# A nanobody against a SnoaL-like protein from Burkholderia pseudomallei

The surface covered by this nanobody was a mostly helical patch on a SnoaL-like domain-containing protein from Burkholderia pseudomallei, where hydrophobic side chains lay beside exposed arginines. All structures and binding effects described here came from computational prediction, and none from experiment.

Target sequence: MSNNMQTVRESYEAFHRRDLPGVLAALAPDVRWTHPDGMSPYGLGGTKHGHDEVIAFIRHVPTHIAEMRLAPDEFIESGERIVVLGTRRVTAVNGRSATLKFVHVWRFENGRAVTFEDHFDTAEMIRLITA

Starting nanobody: EVQLVESGGGLVQAGGFLRLSCELRGSTLKYTAMAWFRQAPGKEREFVAGMLLDSEYAEFVKGRFTISRDNAKSTVYLQMSSLKPEDTAIYFCAREDGFRSDFSEKNVDYWGRGTQVTVSS

Computed backbone of the complex, before any changes:
């Protein structure tokens, strides 16, 4: 297992423990951290720059999502990129739950992610959080 | 195992100063949501000050108390000034769930044992 792959796996473990410093440890100080623009009306879209904006994003998530459990299934490493395919169990603040697919794309430089992208079906997510 | 070790409480005259310290052991302080709460006799525990990215203060201490941190020493401080008899309470250091932190008690995942502050008139 490469050092970058170990870092990615440890970041998912930190996420499940709600270990914010552990999640940030995978990210470069100048990371570009992106979610689909379709989520922007909910404060959950666009590109965040650096640790402070990532923290603000993470702390905004509970406005719409009460619980999220990630189930990474497949890890594909190619050069400095790691692509993770999986599902996540999402429980919205309104109490509704669903299992939704995700793809995360990580790109590394010097042992830390300089970009992170969360790709998913925004129509499904929006339907879940807005009922 | 995460531990919060508080110090600095004591007896002080009204108008005086006191600095509380809270050492975080077993976890990294940087980017950890930390807070101080207090509980006066016969009252419910209430938020005093908290810090993650910015500092937040309860209205009743704004301008008199300052929360700060020293990441190298893994320590959070509460600098208290212009102390009043109504500030008499047990002061608790707390670590909050950084994902859900709103500086409410419901999001505290670790409490210190508390340190007594007594302000005489």
């Amino acid at each position: 297992m490469s050092n970058n792959m170990q870092t990615v796996r440890e970041s998912y473990e930190a996420f499940h423990r709600r270990d914010l410093p552990g999640v940030l440890a995978a990210l470069a100080p100048d990371v570009r951290w992106t979610h689909p623009d379709g989520m922007s009306p909910y404060g959950l879209g666009g590109t965040k720059h650096g640790h402070d904006e990532v923290i603000a994003f993470i702390r905004h998530v509970p406005t719409h999502i009460a619980e999220m459990r990630l189930a990474p299934d497949e890890f594909i490493e190619s050069g400095e990129r790691i692509v993770v395919l999986g599902t996540r169990r999402v429980t919205a603040v309104n109490g509704r739950s669903a299992t939704l697919k995700f793809v995360h794309v990580w790109r590394f430089e010097n042992g830390r992610a300089v970009t992170f992208e969360d790709h998913f079906d925004t129509a499904e997510m929006i339907r879940l959080i807005t009922a | 195992e995460v531990q919060l070790v508080e110090s600095g409480g004591g007896l002080v005259q009204a108008g005086g100063f006191l600095r509380l310290s809270c050492e975080l052991r077993g976890s990294t302080l940087k980017y950890t949501a930390m807070a101080w709460f207090r509980q006066a006799p016969g009252k419910e525990r209430e938020f005093v000050a908290g810090m993650l990215l910015d500092s937040e203060y309860a209205e009743f201490v704004k301008g008199r108390f300052t929360i700060s941190r020293d990441n190298a020493k893994s320590t959070v401080y509460l600098q208290m000034s212009s102390l009043k008899p109504e500030d008499t309470a047990i002061y608790f250091c707390a670590r909050e769930d950084g994902f859900r932190s709103d500086f409410s008690e419901k999001n505290v995942d670790y409490w210190g044992r508390g340190t007594q502050v007594t302000v005489s008139s």

Residues are numbered sequentially along each chain, without an antibody numbering scheme. At the start, binder Y31 in CDR1 lay against target L24, H51 and I55. In CDR2, L52 met target I55 and R59, and L53 met target D52 and I55. In CDR3, D97 formed a salt bridge with target R18, and F99 sat among target F15, R18, L20, V23 and I58. Each step mutated the working design, the best so far, and was compared with it.

Step 1. D102E/D109E, in CDR3, was predicted to stabilize the complex. Neither aspartate had held a steady contact, and of the longer glutamates only E102 grazed target R59. Backbone hydrogen bonding to R59 shifted from binder S101 to G98 and R100, and binder L53 reached target A56. Binder F99 lost target V23, and R100 lost its hydrogen bond to the backbone of target A66. The gain may have come from this resettling of the loop, and both mutations were carried forward.

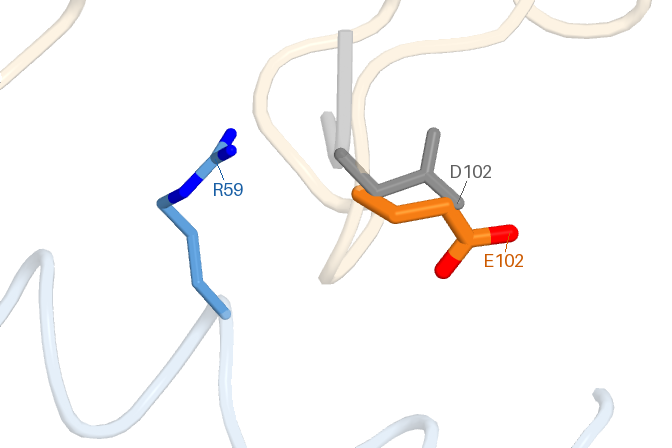
D102E beside target R59, with the old side chain gray, the new one orange and target residues blue. Throughout, dashed lines are the polar contacts of just the one model drawn; only those that persist from model to model count as bonds in the text.

Step 2. L52P/F99Y was expected to be a much weaker binder. The model could no longer place the nanobody reliably. Proline could have shortened the reach to target I55 and R59, while tyrosine brought a hydroxyl to the largely nonpolar site around target F15, L20 and I58. Their effects could not be separated.

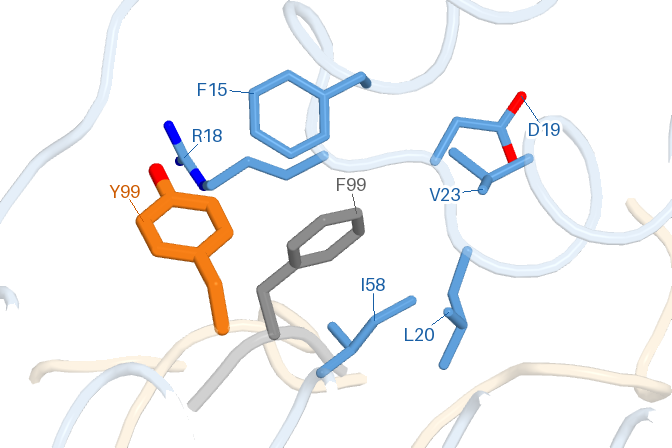
F99Y, overlaid on the earlier design's pose, with target F15, R18, L20 and I58.

Step 3. Y31W/L52P was predicted to destabilize the complex greatly. W31 kept target L24 and H51 but traded I55 for P21, and P52 made no lasting contact. Binder L53 slid from target D52 and A56 toward R59. Losing both mutated positions' hold on I55 was a plausible cause.

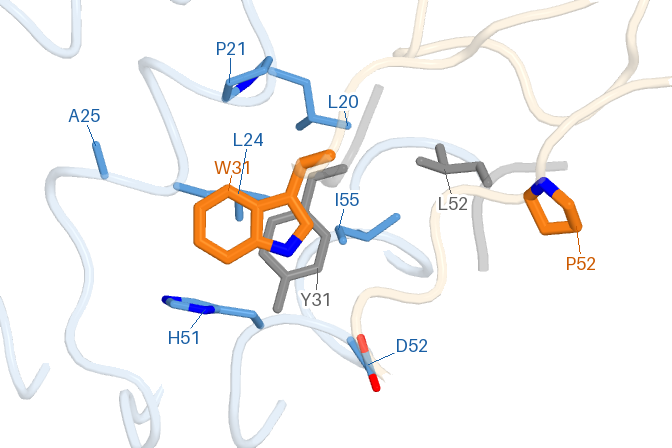
Y31W/L52P with target P21, L24, H51 and I55.

Step 4. L52F/F103Y gave a far poorer predicted binder. F52 retained target I55 and R59 and added L20, while Y103 in CDR3 lost the phenylalanine's faint touch on R59. Binder T28 and S101 gained contacts with target P21 and R59, respectively, but L53 left A56. These contacts did not explain so large a loss.

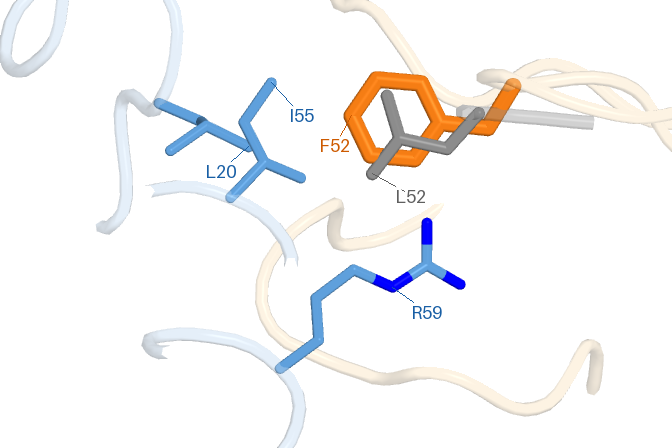
L52F with target L20, I55 and R59.

Step 5. S101W, in CDR3, was predicted to be harmful. Serine had brushed target R59 and P62, whereas tryptophan lay against T63. The bulky ring may have fitted poorly where the loop passed close to the target.

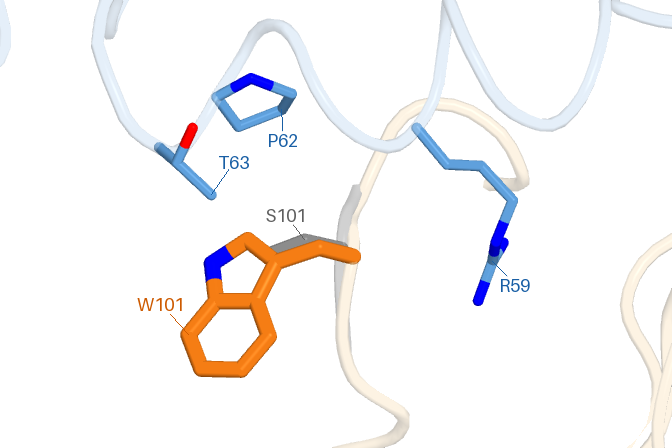
S101W with target R59, P62 and T63.

Step 6. T28S/F99W was expected to reduce affinity sharply. Without threonine's methyl group, position 28 in CDR1 lost its light contact with target P21. W99 kept target F15, R18 and I58 but lost L20, suggesting that the larger ring sat less well, although neither mutation was tried alone.

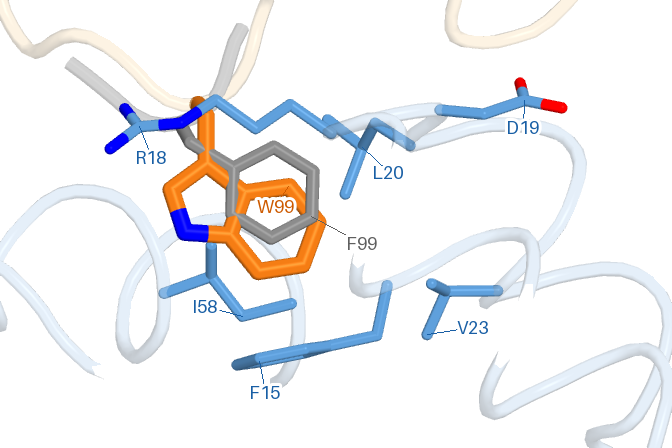
F99W with target F15, R18, L20 and I58.

Step 7. Y31I/A33P, in CDR1, was predicted to be very harmful. No dependable binding mode remained. Tyrosine had covered target L24, H51 and I55, while alanine had only skimmed R59. Proline removes a backbone hydrogen-bond donor and may have distorted the base of the loop, but the pair left the cause open.

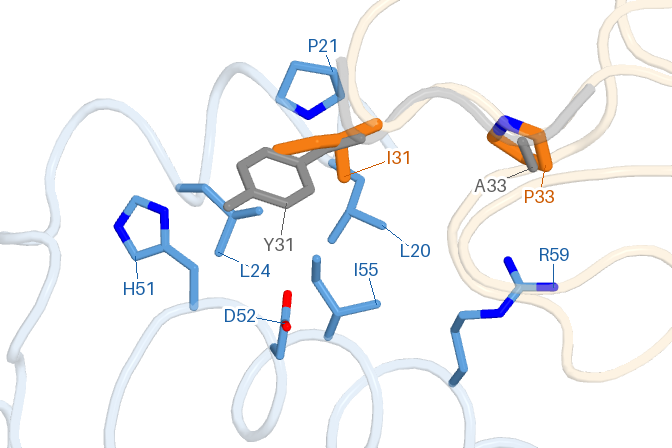
Y31I/A33P with target L24, H51, I55 and R59.

Step 8. L52R alone was predicted to destabilize the complex severely. The nanobody's placement became uncertain. Leucine had offered a compact, nonpolar surface to target I55 and R59, and arginine probably spoiled that fit while also bringing a positive charge near R59.

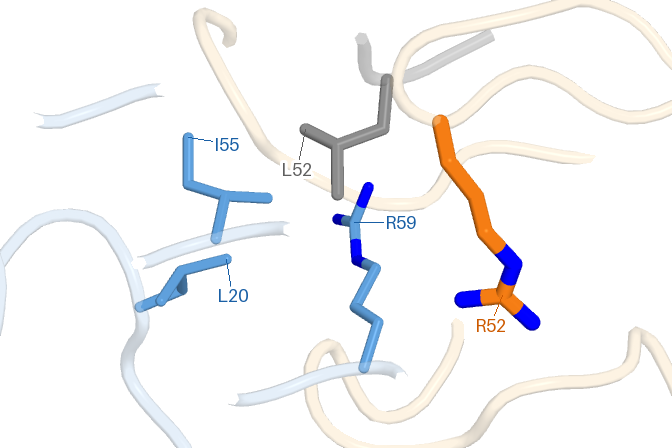
L52R with target L20, I55 and R59.

Step 9. L52Y/F103L was expected to bind far more weakly. The model did not settle on an arrangement. L52 had rested on target I55 and R59, while F103 had only grazed R59. As in step 4, an aromatic ring at 52 may have fitted badly, but both steps also changed position 103.

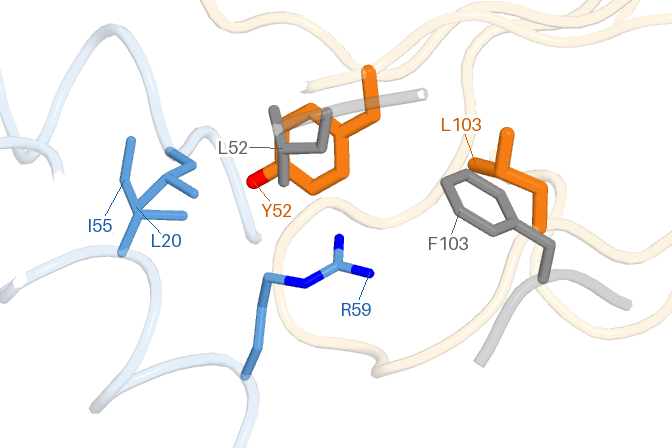
L52Y/F103L with target L20, I55 and R59.

Step 10. Y31N/F99K was a much poorer predicted binder. It yielded no trustworthy docked structure. The aromatic rings that had met target L24, H51 and I55 on one side and F15, L20 and I58 on the other were both gone. Lysine seemed especially ill suited to a hydrophobic site bordered by the positive target R18.

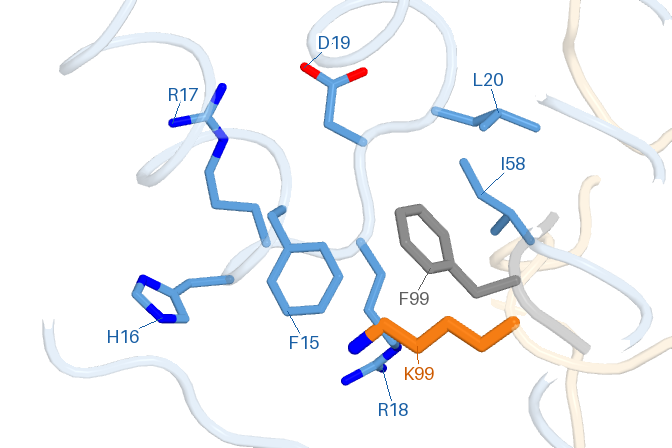
F99K, overlaid on the earlier design's pose, with target F15, R18, L20 and I58.

Step 11. Y31S/S101P was expected to enhance affinity. S31 only brushed target L20, P21, L24 and I55, giving up the tyrosine's firmer packing. P101 rested against target P62 and made a backbone hydrogen bond to R59, where serine had touched both lightly. The compact proline ring may have held CDR3 in a suitable shape. Both mutations entered the working design.

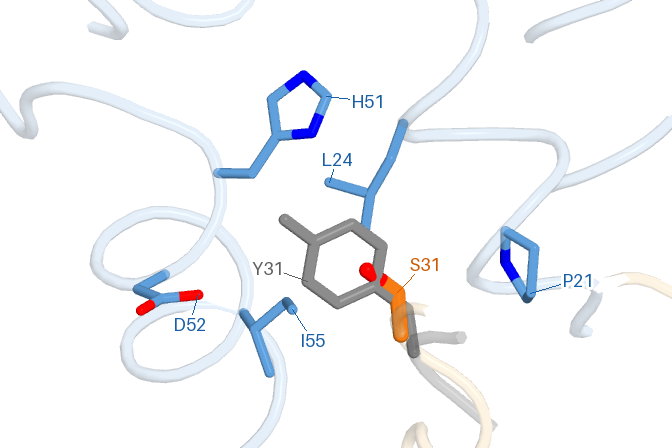
Y31S with target P21, L24, H51 and I55.

Step 12. E56N, in CDR2, was predicted to be harmless but no help. Neither side chain engaged the target steadily, so the negative charge appeared dispensable. The working design kept E56.

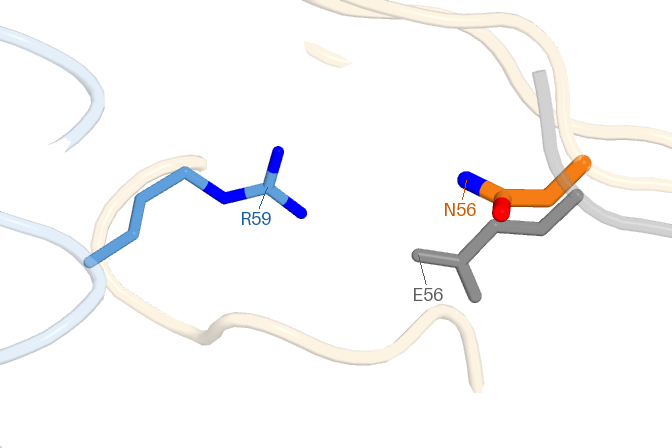
E56N with target R59.

Step 13. G98R/F103Y, in CDR3, was expected to reduce affinity greatly. The predicted complex became unreliable. G98 had hydrogen-bonded through its backbone to target R59, which F103 only skimmed. Replacing glycine with a long, positive side chain may have crowded the loop and repelled target R18 and R59, though F103Y could also have contributed.

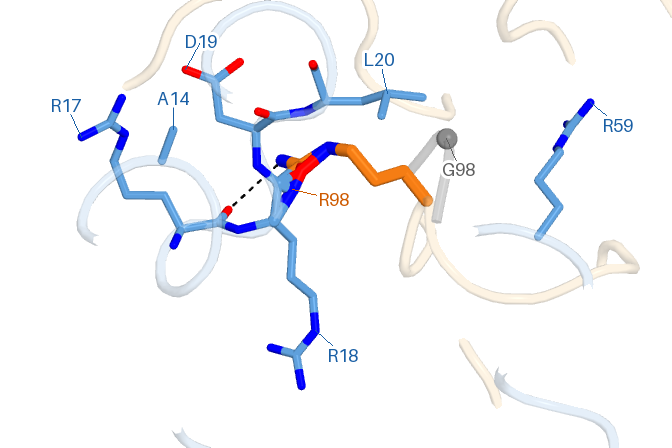
G98R with target R17, R18, L20 and R59.

Step 14. L52A/F99V was predicted to be a far weaker binder. No convincing placement emerged. Both replacements were nonpolar but smaller, and probably left gaps against target I55 and R59 at position 52, and against F15, L20 and I58 at position 99. Hydrophobic character alone seemed insufficient.

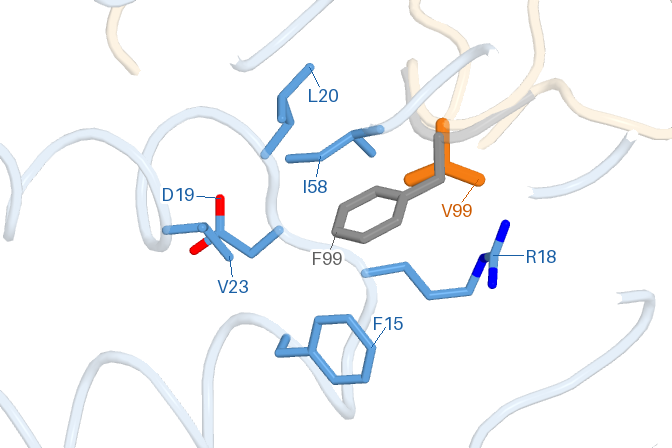
F99V, overlaid on the earlier design's pose, with target F15, R18, L20 and I58.

Step 15. The reversion S31Y left predicted binding about the same. Tyrosine regained target L24, H51 and I55, while binder L53 lost A56. Since serine and tyrosine served about equally, the gain in step 11 most likely came from S101P. The working design retained S31.

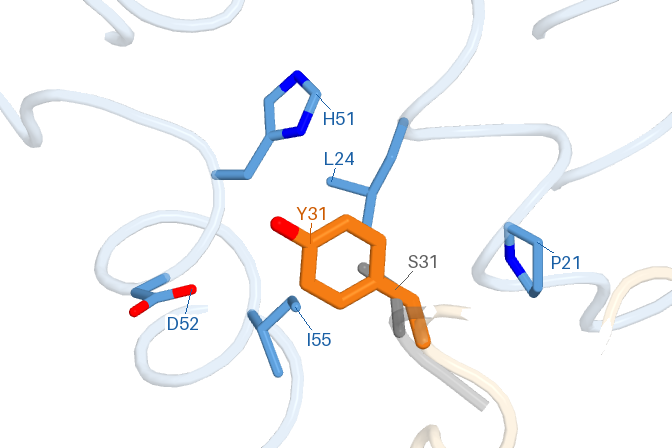
S31Y with target L24, H51 and I55.

Step 16. E96M, in CDR3, was predicted to be helpful. Neither residue held a steady target contact, but binder R100 recovered its hydrogen bond to the backbone of target A66. The effect was presumably indirect, perhaps through better packing within the loop. M96 was carried forward.

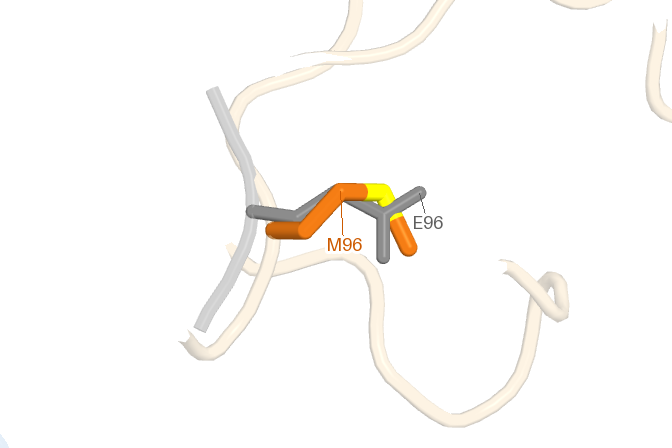
E96M, with no target residue close enough to be drawn.

Step 17. F99E was predicted to destabilize the complex drastically. The nanobody lost its well-defined position. Although glutamate might have paired with target R18, it replaced the ring that had met F15, L20 and I58 with a charge that is costly to bury. This single mutation pointed to F99 as a hydrophobic anchor.

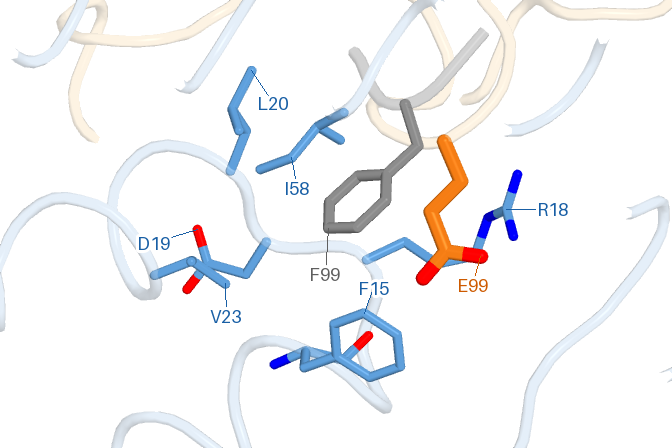
F99E, overlaid on the earlier design's pose, with target F15, R18, L20 and I58.

The best design was that of step 16, carrying Y31S/E96M/S101P/D102E/D109E. It was a far better predicted binder than the starting nanobody, with a confidently modelled interface.

Final nanobody: EVQLVESGGGLVQAGGFLRLSCELRGSTLKSTAMAWFRQAPGKEREFVAGMLLDSEYAEFVKGRFTISRDNAKSTVYLQMSSLKPEDTAIYFCARMDGFRPEFSEKNVEYWGRGTQVTVSS

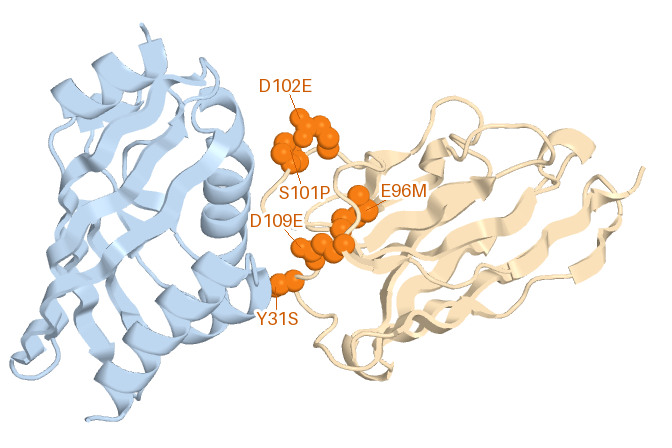
The whole final complex, with the target pale blue, the binder pale orange and side chains that differ from the start as orange spheres.

For this target, the predictions favored two hydrophobic anchors on the binder: phenylalanine at 99, against target F15, R18, L20 and I58, and leucine at 52, against target I55 and R59. Every variant that replaced either fared much worse, though only L52R and F99E were tested alone. Binder L53 extended the interface across target D52, I55 and A56, and T28 met target P21. Around these lay polar contacts: a salt bridge from binder D97 to target R18, hydrogen bonds from the backbone of G98, R100 and P101 to target R59, and one from R100 to the backbone of target A66.

The predictions also favored a compact proline at binder position 101, methionine at 96, and glutamates at 102 and 109 as a pair, while accepting serine or tyrosine at 31. They argued against charging or resizing either anchor, against a bulky ring at 101 and, less certainly, against new positive side chains facing the target's arginines.